User: How can a nanobody grip a site that combines a partly greasy helix, an exposed strand edge and scattered charges? The target is the ribosomal processing cysteine protease Prp from Treponema.

Target sequence: MTEVTLSCGRNGAVKTCEANGHACSSRKGSDVVCAAVSALLKTAMLVLSHTENVAFDADVSARGKLAFRADMQENLGGPDKIEAESRLRCVADFIRSGVSSVSDEYPGYVLLRENTIG

Starting nanobody: QVQLVESGGGVVQAGGSLRLSCAASGSGVLILNMAWYRQAPGNVRRLVAAISHSGSWINYEDSVRGRFTISRDNAENTVSLQMNSLKPEDTAIYYCNVEYLLYSGPEDGSSWGQGTQVTVSS

In silico complex, binder last:
Amino acid sequence: MTEVTLSCGRNGAVKTCEANGHACSSRKGSDVVCAAVSALLKTAMLVLSHTENVAFDADVSARGKLAFRADMQENLGGPDKIEAESRLRCVADFIRSGVSSVSDEYPGYVLLRENTIG
Amino acid sequence: QVQLVESGGGVVQAGGSLRLSCAASGSGVLILNMAWYRQAPGNVRRLVAAISHSGSWINYEDSVRGRFTISRDNAENTVSLQMNSLKPEDTAIYYCNVEYLLYSGPEDGSSWGQGTQVTVSS
Repeated sequence: MTEVTLSCGRNGAVKTCEANGHACSSRKGSDVVCAAVSALLKTAMLVLSHTENVAFDADVSARGKLAFRADMQENLGGPDKIEAESRLRCVADFIRSGVSSVSDEYPGYVLLRENTIG
Repeated sequence: QVQLVESGGGVVQAGGSLRLSCAASGSGVLILNMAWYRQAPGNVRRLVAAISHSGSWINYEDSVRGRFTISRDNAENTVSLQMNSLKPEDTAIYYCNVEYLLYSGPEDGSSWGQGTQVTVSS
């Protein structure tokens, strides 16, 4: 089973996301779930890496792990802060909606965990 | 695939400075961590400095801390190593290394440059 942990700030902005599990399980349908979750997270990572005023880092070194961290740059205020918060919320919504859709289509193949930090 | 172009090596007197540069290019990739390694004759390749994508995490080998500075330019996918107060023991082949995410494929990876010689004469 693939486990996706999505951690957001109190304002709903994504802070971290990590996918772990048996991405190459012999269970029928697991390849489709792995591909879908990977595409969701990699697309989110690409968007975040090009998002102004967002510090983005990722860890793809461990087998079966895909993880990233994002935060607003320090001392950000005014319209730039509002824009960065909005974009970070959008990415969280994207991941939540995408993973939930996969979970609905493939019951028992993916678990979405959500946490609030900060 | 990611291709790396290194430059900036050469011969310099002890106490001098050099700046190494490495530009990464590739279709369908996101460049993550970037690093410099070095290999002196008869030794294994060892980490000199590494920098995360955002630049918020930087690591240096103890022997170069305070003398070398790693930096990156994400618009150009370029990592640089400013080497000051060079010593004869810094003589080595310096290699650029990048970690990358393959956006359109299933596998992530790393890539190495061909190396650039740095020689510090006393």

Reply: It has to cover nonpolar surface while satisfying the polar groups it buries. All structures and outcomes here are computed predictions, untested by experiment. Numbering runs sequentially along each chain, not by an antibody scheme.

User: Each step builds on the best design so far. What about the binder's Leu32→Ile/His53→Phe? In CDR1, Leu32 touches target Ala58 and Val60. In CDR2, His53 lies against target Ser49 and Phe56 and hydrogen-bonds to the Phe56 backbone.

Reply: Computed binding holds steady, and the pair is dropped. Ile32 reaches only Ala58. Phe53 loses that hydrogen bond but keeps both packing partners, so a flat ring may be enough.

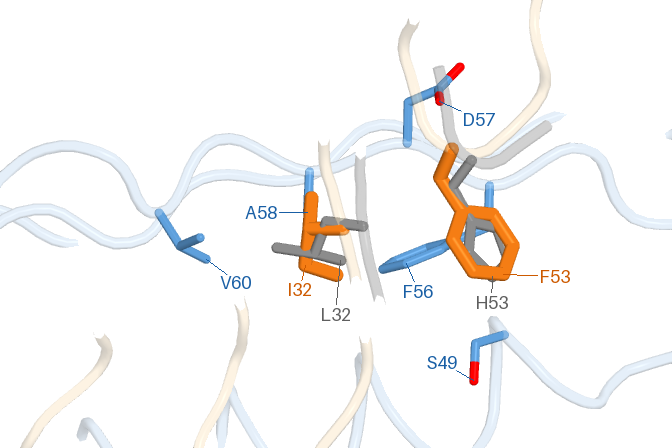
Leu32→Ile/His53→Phe near target Ser49, Phe56, Ala58 and Val60, with old side chains gray, new ones orange and target residues blue. The close-ups each come from a single predicted structure, whose polar contacts are dashed; some don't hold up in repeat predictions, and the text doesn't count them.

User: In CDR3, Tyr103 rests on Leu46 of the target helix. What does Tyr103→Lys do?

Reply: Computed binding goes down. The pose shifts, and lysine only grazes Leu46. A charged tip probably suits this greasy spot poorly.

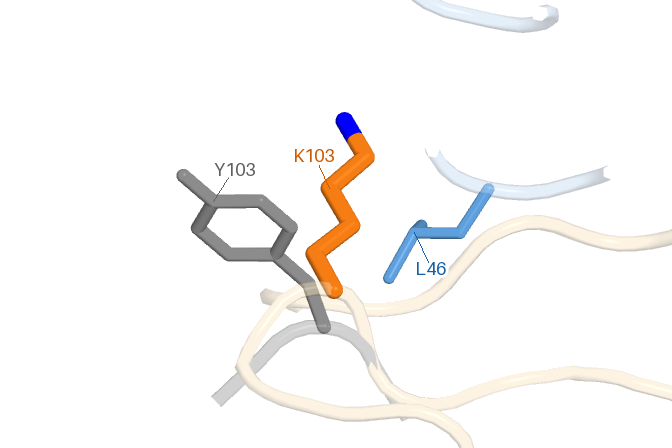
Tyr103→Lys near target Leu46, with the old binder laid onto the new pose.

User: And Tyr103→Met, at that same Leu46 contact?

Reply: Computed binding goes up, making this the best design so far. Met103 touches both Lys42 and Leu46 of the target, while binder Leu30 gains target Met45. A flexible, nonpolar chain seems to fit the helix well.

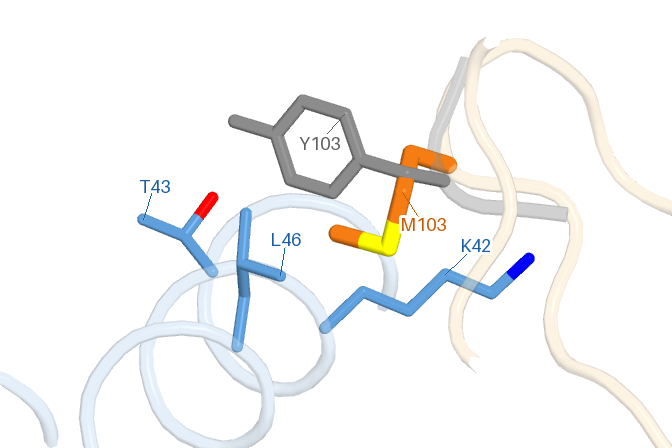
Tyr103→Met beside target Lys42, Thr43 and Leu46.

User: CDR1's Leu30 now sits against target Met45, Ser49 and Phe56. What follows from Leu30→Ser?

Reply: Computed binding goes down sharply. No reliable pose emerges, so contacts cannot be read. Serine is presumably too small and polar to cover this hydrophobic patch.

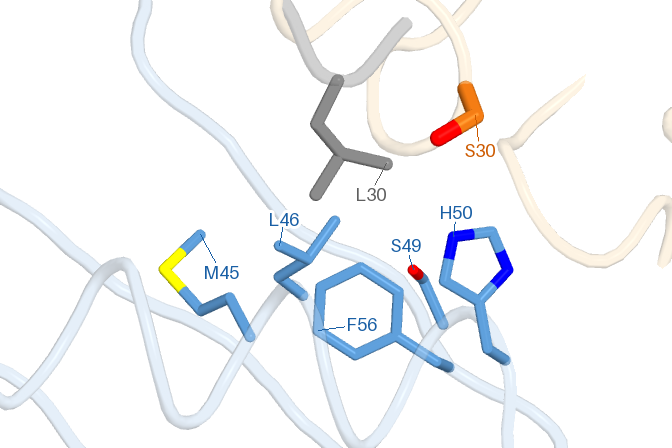
Leu30→Ser near target Met45, Ser49 and Phe56, with the variant laid onto the earlier pose.

User: How does His53→Leu fare, replacing the ring against target Ser49 and Phe56?

Reply: It sends computed binding down. Leucine still meets Phe56 but loses Ser49 and the bond to Phe56's backbone, and binder Ser54 loses its own backbone bond there. Since phenylalanine was tolerated in the earlier pair, ring shape may matter most.

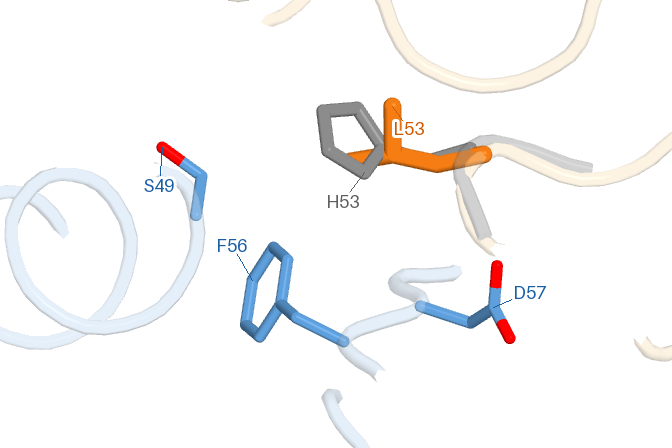
His53→Leu beside target Ser49, Phe56 and Asp57.

User: What about Ser54→Asp/Asp108→Asn? CDR2's Ser54 touches target Ala55 and hydrogen-bonds with Phe56 and Asp57. CDR3's Asp108 forms a salt bridge with target Lys42 and touches Val60.

Reply: Computed binding goes down a long way. Asp54 puts negative charge beside target Asp57, which loses its bonds to binder positions 54 and 56. Asn108 gives up the salt bridge and bonds to Val60's backbone. Repulsion is a plausible cause, but this step cannot separate the substitutions.

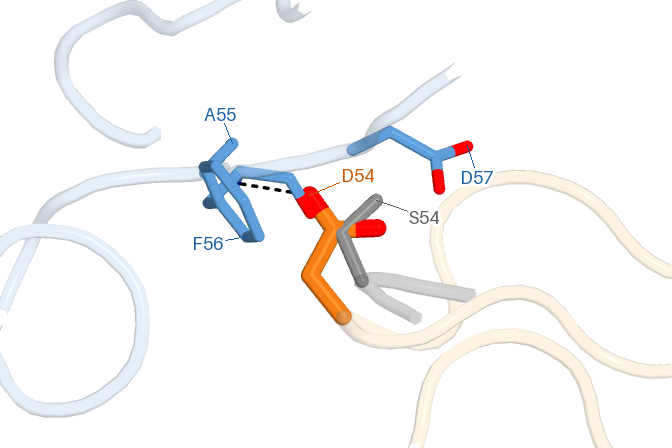
Ser54→Asp beside target Ala55, Phe56 and Asp57.

User: Met103 lies across target Lys42 and Leu46. What happens with Met103→Phe?

Reply: Down goes computed binding. The ring meets target Lys42 and Thr43 but leaves Leu46, perhaps being too rigid to follow the helix surface.

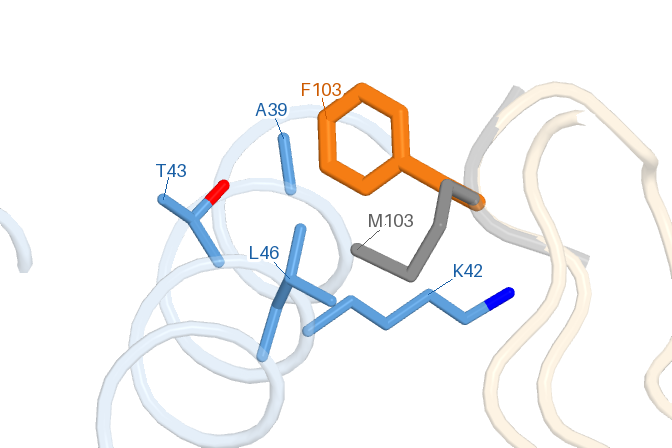
Met103→Phe near target Lys42, Thr43 and Leu46.

User: And Ser54→Lys, where serine bonds with target Phe56 and Asp57?

Reply: Computed binding goes down steeply. Lysine reaches the backbone of target Leu48, Thr51 and Val54, but serine's bonds are gone, as is binder His53's bond to Phe56. With either charge faring badly, this position appears to need a small, neutral hydrogen-bonding group.

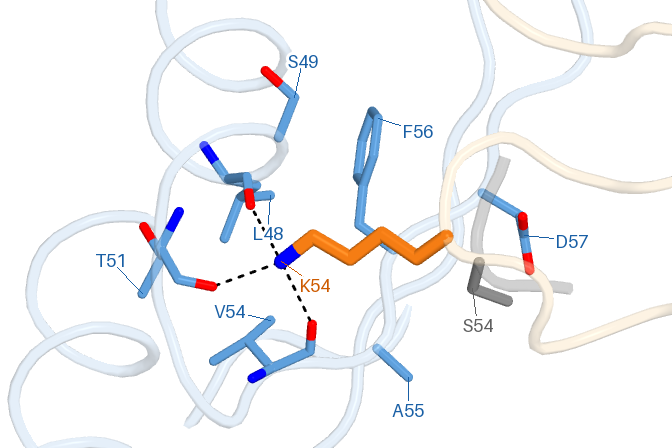
Ser54→Lys among target Leu48, Thr51, Val54, Phe56 and Asp57.

User: What does Met103→Trp do at the contact with target Lys42 and Leu46?

Reply: It takes computed binding down. Tryptophan keeps both and adds target Ala39, but binder His53 loses Ser49, and Leu32 and Leu101 lose Val60. Its bulk may displace the other loops.

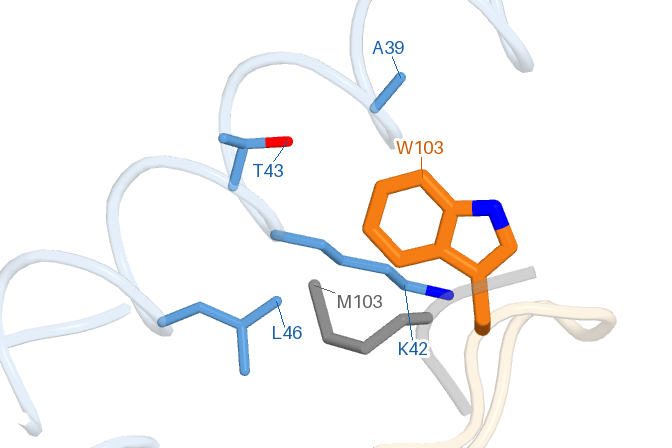
Met103→Trp beside target Ala39, Lys42 and Leu46.

User: CDR3's Leu101 touches target Lys42, Met45 and Val60. How about Leu101→Phe?

Reply: Computed binding goes down. Phenylalanine keeps the same partners, though binder Asp108 slips off Val60. Crowding is possible, but the contacts explain little.

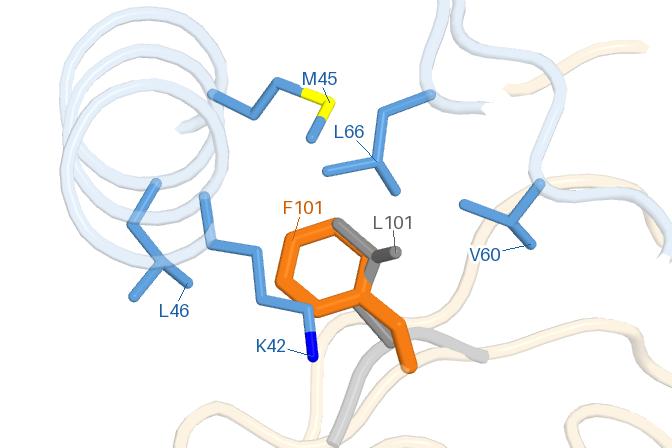
Leu101→Phe among target Lys42, Met45 and Val60.

User: Asp108 pairs with target Lys42 and touches Val60. What comes of Asp108→Met?

Reply: Computed binding stays about level, and aspartate remains. Methionine keeps Val60 without the salt bridge. That bridge therefore seems dispensable, which points toward Asp54 as the trouble in the earlier pair.

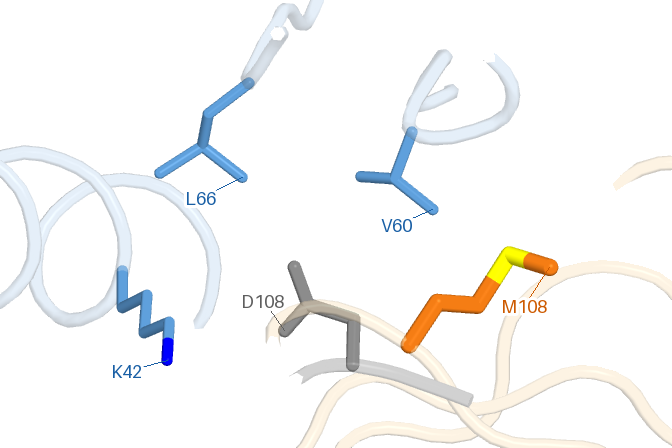
Asp108→Met near target Lys42 and Val60.

User: In CDR1, Leu32 contacts target Ala58 and Val60, while Asn33 just brushes Ala58. What of Leu32→Ile/Asn33→Leu?

Reply: There is no real change in computed binding, so neither is kept. Ile32 again holds only Ala58, and Leu33 finds no lasting partner. This edge seems tolerant.

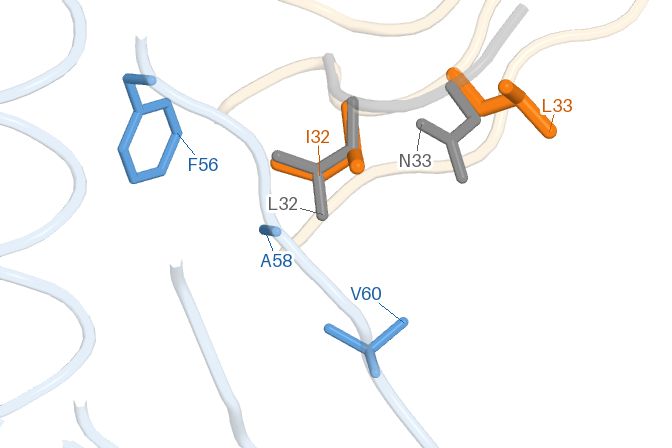
Leu32→Ile/Asn33→Leu near target Phe56, Ala58 and Val60.

User: Neither CDR2's Trp57 nor CDR3's Ser110 has a stable target contact. What does Trp57→Glu/Ser110→Asp do?

Reply: Computed binding goes up, and both carry forward. Binder Glu57 forms a salt bridge with target Arg69, despite lying near target Asp57, and binder Asn33 gains a hydrogen bond to Asp59. Asp110 makes no lasting contact. The bridge is the likeliest reason, though the substitutions come together.

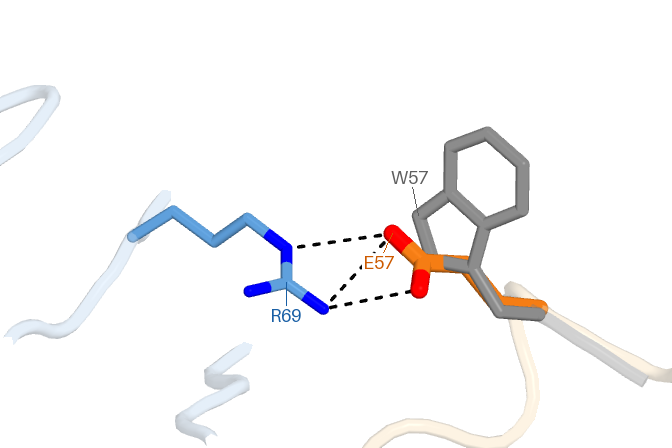
Trp57→Glu beside target Arg69.

User: What about His53→Leu/Met103→Leu? His53 meets target Ser49 and Phe56, and Met103 meets Lys42 and Leu46.

Reply: The pair brings computed binding down. Leu53 again loses Ser49, Leu103 retains only Leu46, and binder Leu30 loses Met45 and Phe56. His53→Leu was unfavorable alone, so the effect of Leu103 remains uncertain.

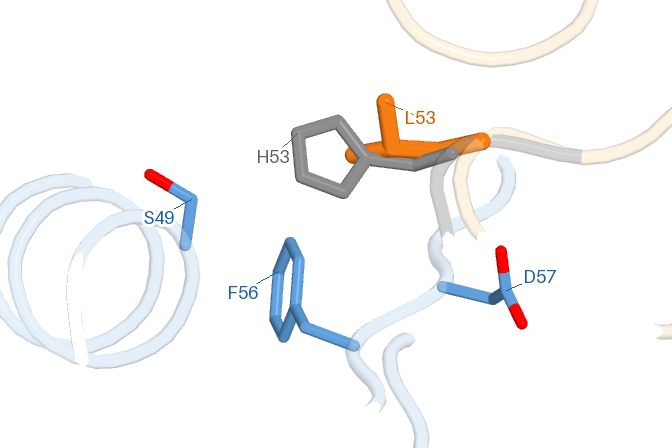
His53→Leu near target Ser49, Phe56 and Asp57.

User: CDR3's Pro106 has no persistent partner on the target. And Pro106→Gly?

Reply: With glycine, computed binding goes up, giving a new best design so far. Gly106 only skims target Lys42, and binder Gly105 loses its bond there. However, binder Leu32 gains Phe56, and Glu99 bonds to Val60's backbone. A more flexible loop may let the binder settle differently.

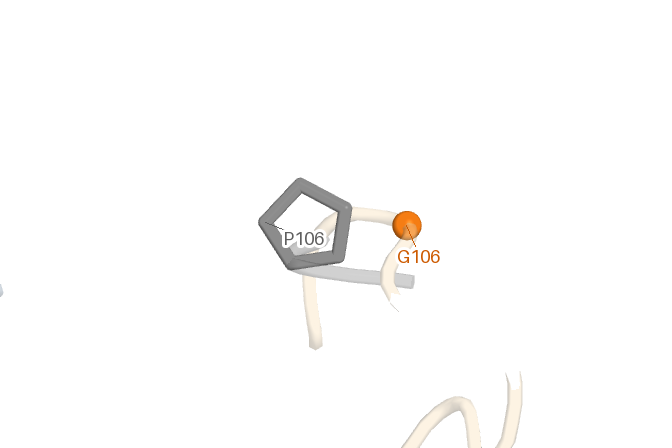
Pro106→Gly, with no target residue close enough to draw.

User: Binder Glu57 pairs with target Arg69 and sits near Asp57. What happens on Glu57→Trp?

Reply: Computed binding goes down. Tryptophan finds no steady partner, and binder Glu99 loses its bond to Val60. Because Asp110 stays, this isolates the glutamate's value, probably through its salt bridge.

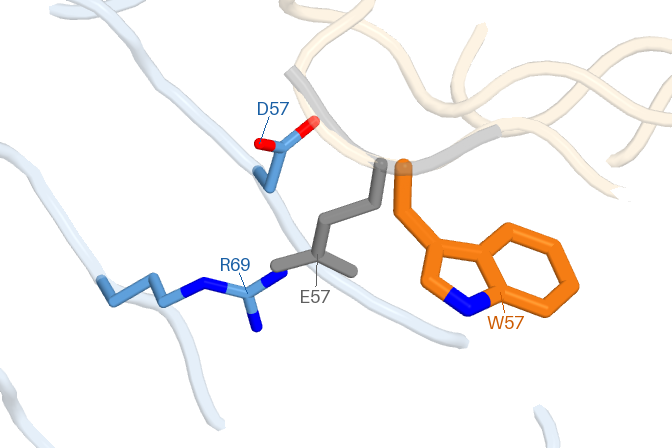
Glu57→Trp near target Asp57 and Arg69.

User: Leu30 now covers target Met45, Leu46 and Phe56. What about Leu30→Gly?

Reply: Computed binding goes far down. Glycine scarcely reaches Leu46, while binder Leu32 loses Phe56 and Asn33 loses Asp59. Together with the serine result, this suggests that leucine's nonpolar bulk anchors CDR1.

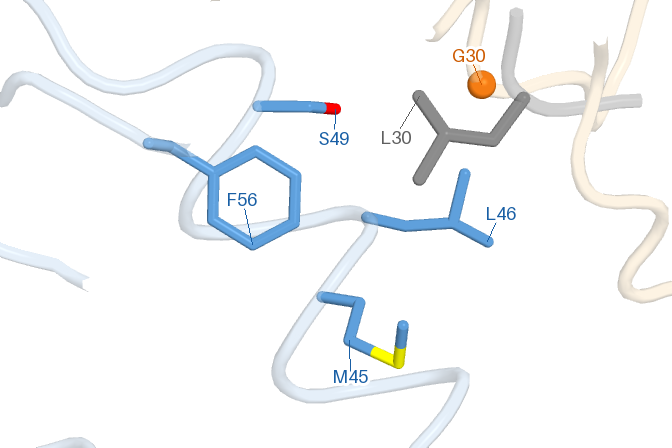
Leu30→Gly near target Met45, Leu46 and Phe56.

User: Which design comes out best overall?

Reply: The one carrying Trp57→Glu/Tyr103→Met/Pro106→Gly/Ser110→Asp. Its computed binding is far above the start's, and its interface is predicted with confidence.

Final nanobody: QVQLVESGGGVVQAGGSLRLSCAASGSGVLILNMAWYRQAPGNVRRLVAAISHSGSEINYEDSVRGRFTISRDNAENTVSLQMNSLKPEDTAIYYCNVEYLLMSGGEDGDSWGQGTQVTVSS

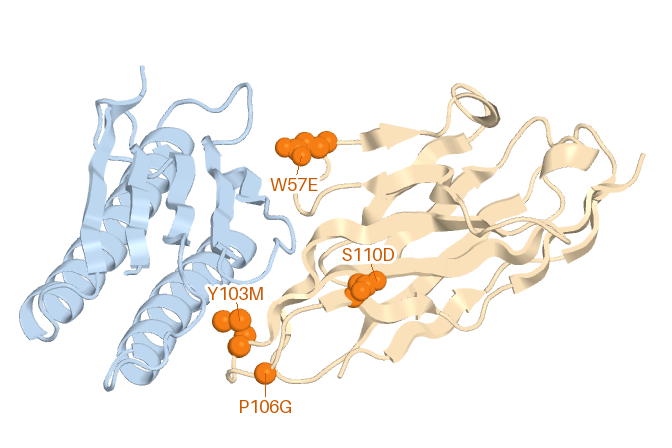
The final complex, with the target pale blue, the binder pale orange and side chains that differ from the start as orange spheres.

User: So what does this target want from a binder?

Reply: The predictions favor nonpolar side chains of moderate size against the helix: Leu30 over target Met45, Leu46 and Phe56, Leu101 on Met45, and flexible Met103 across Lys42 and Leu46. Along the strand, they favor a flat ring at binder position 53 and a small Ser54, which joins Ser52 and Ser56 in bonding to target Asp57. At the rim, they favor binder Glu57 facing target Arg69, and glycine at 106 in CDR3. Binder positions 32, 33 and 108 look more forgiving.

They disfavor shrinking Leu30, putting leucine at 53 or a charged side chain at 54, and placing lysine at 103 or aromatic rings at 101 or 103.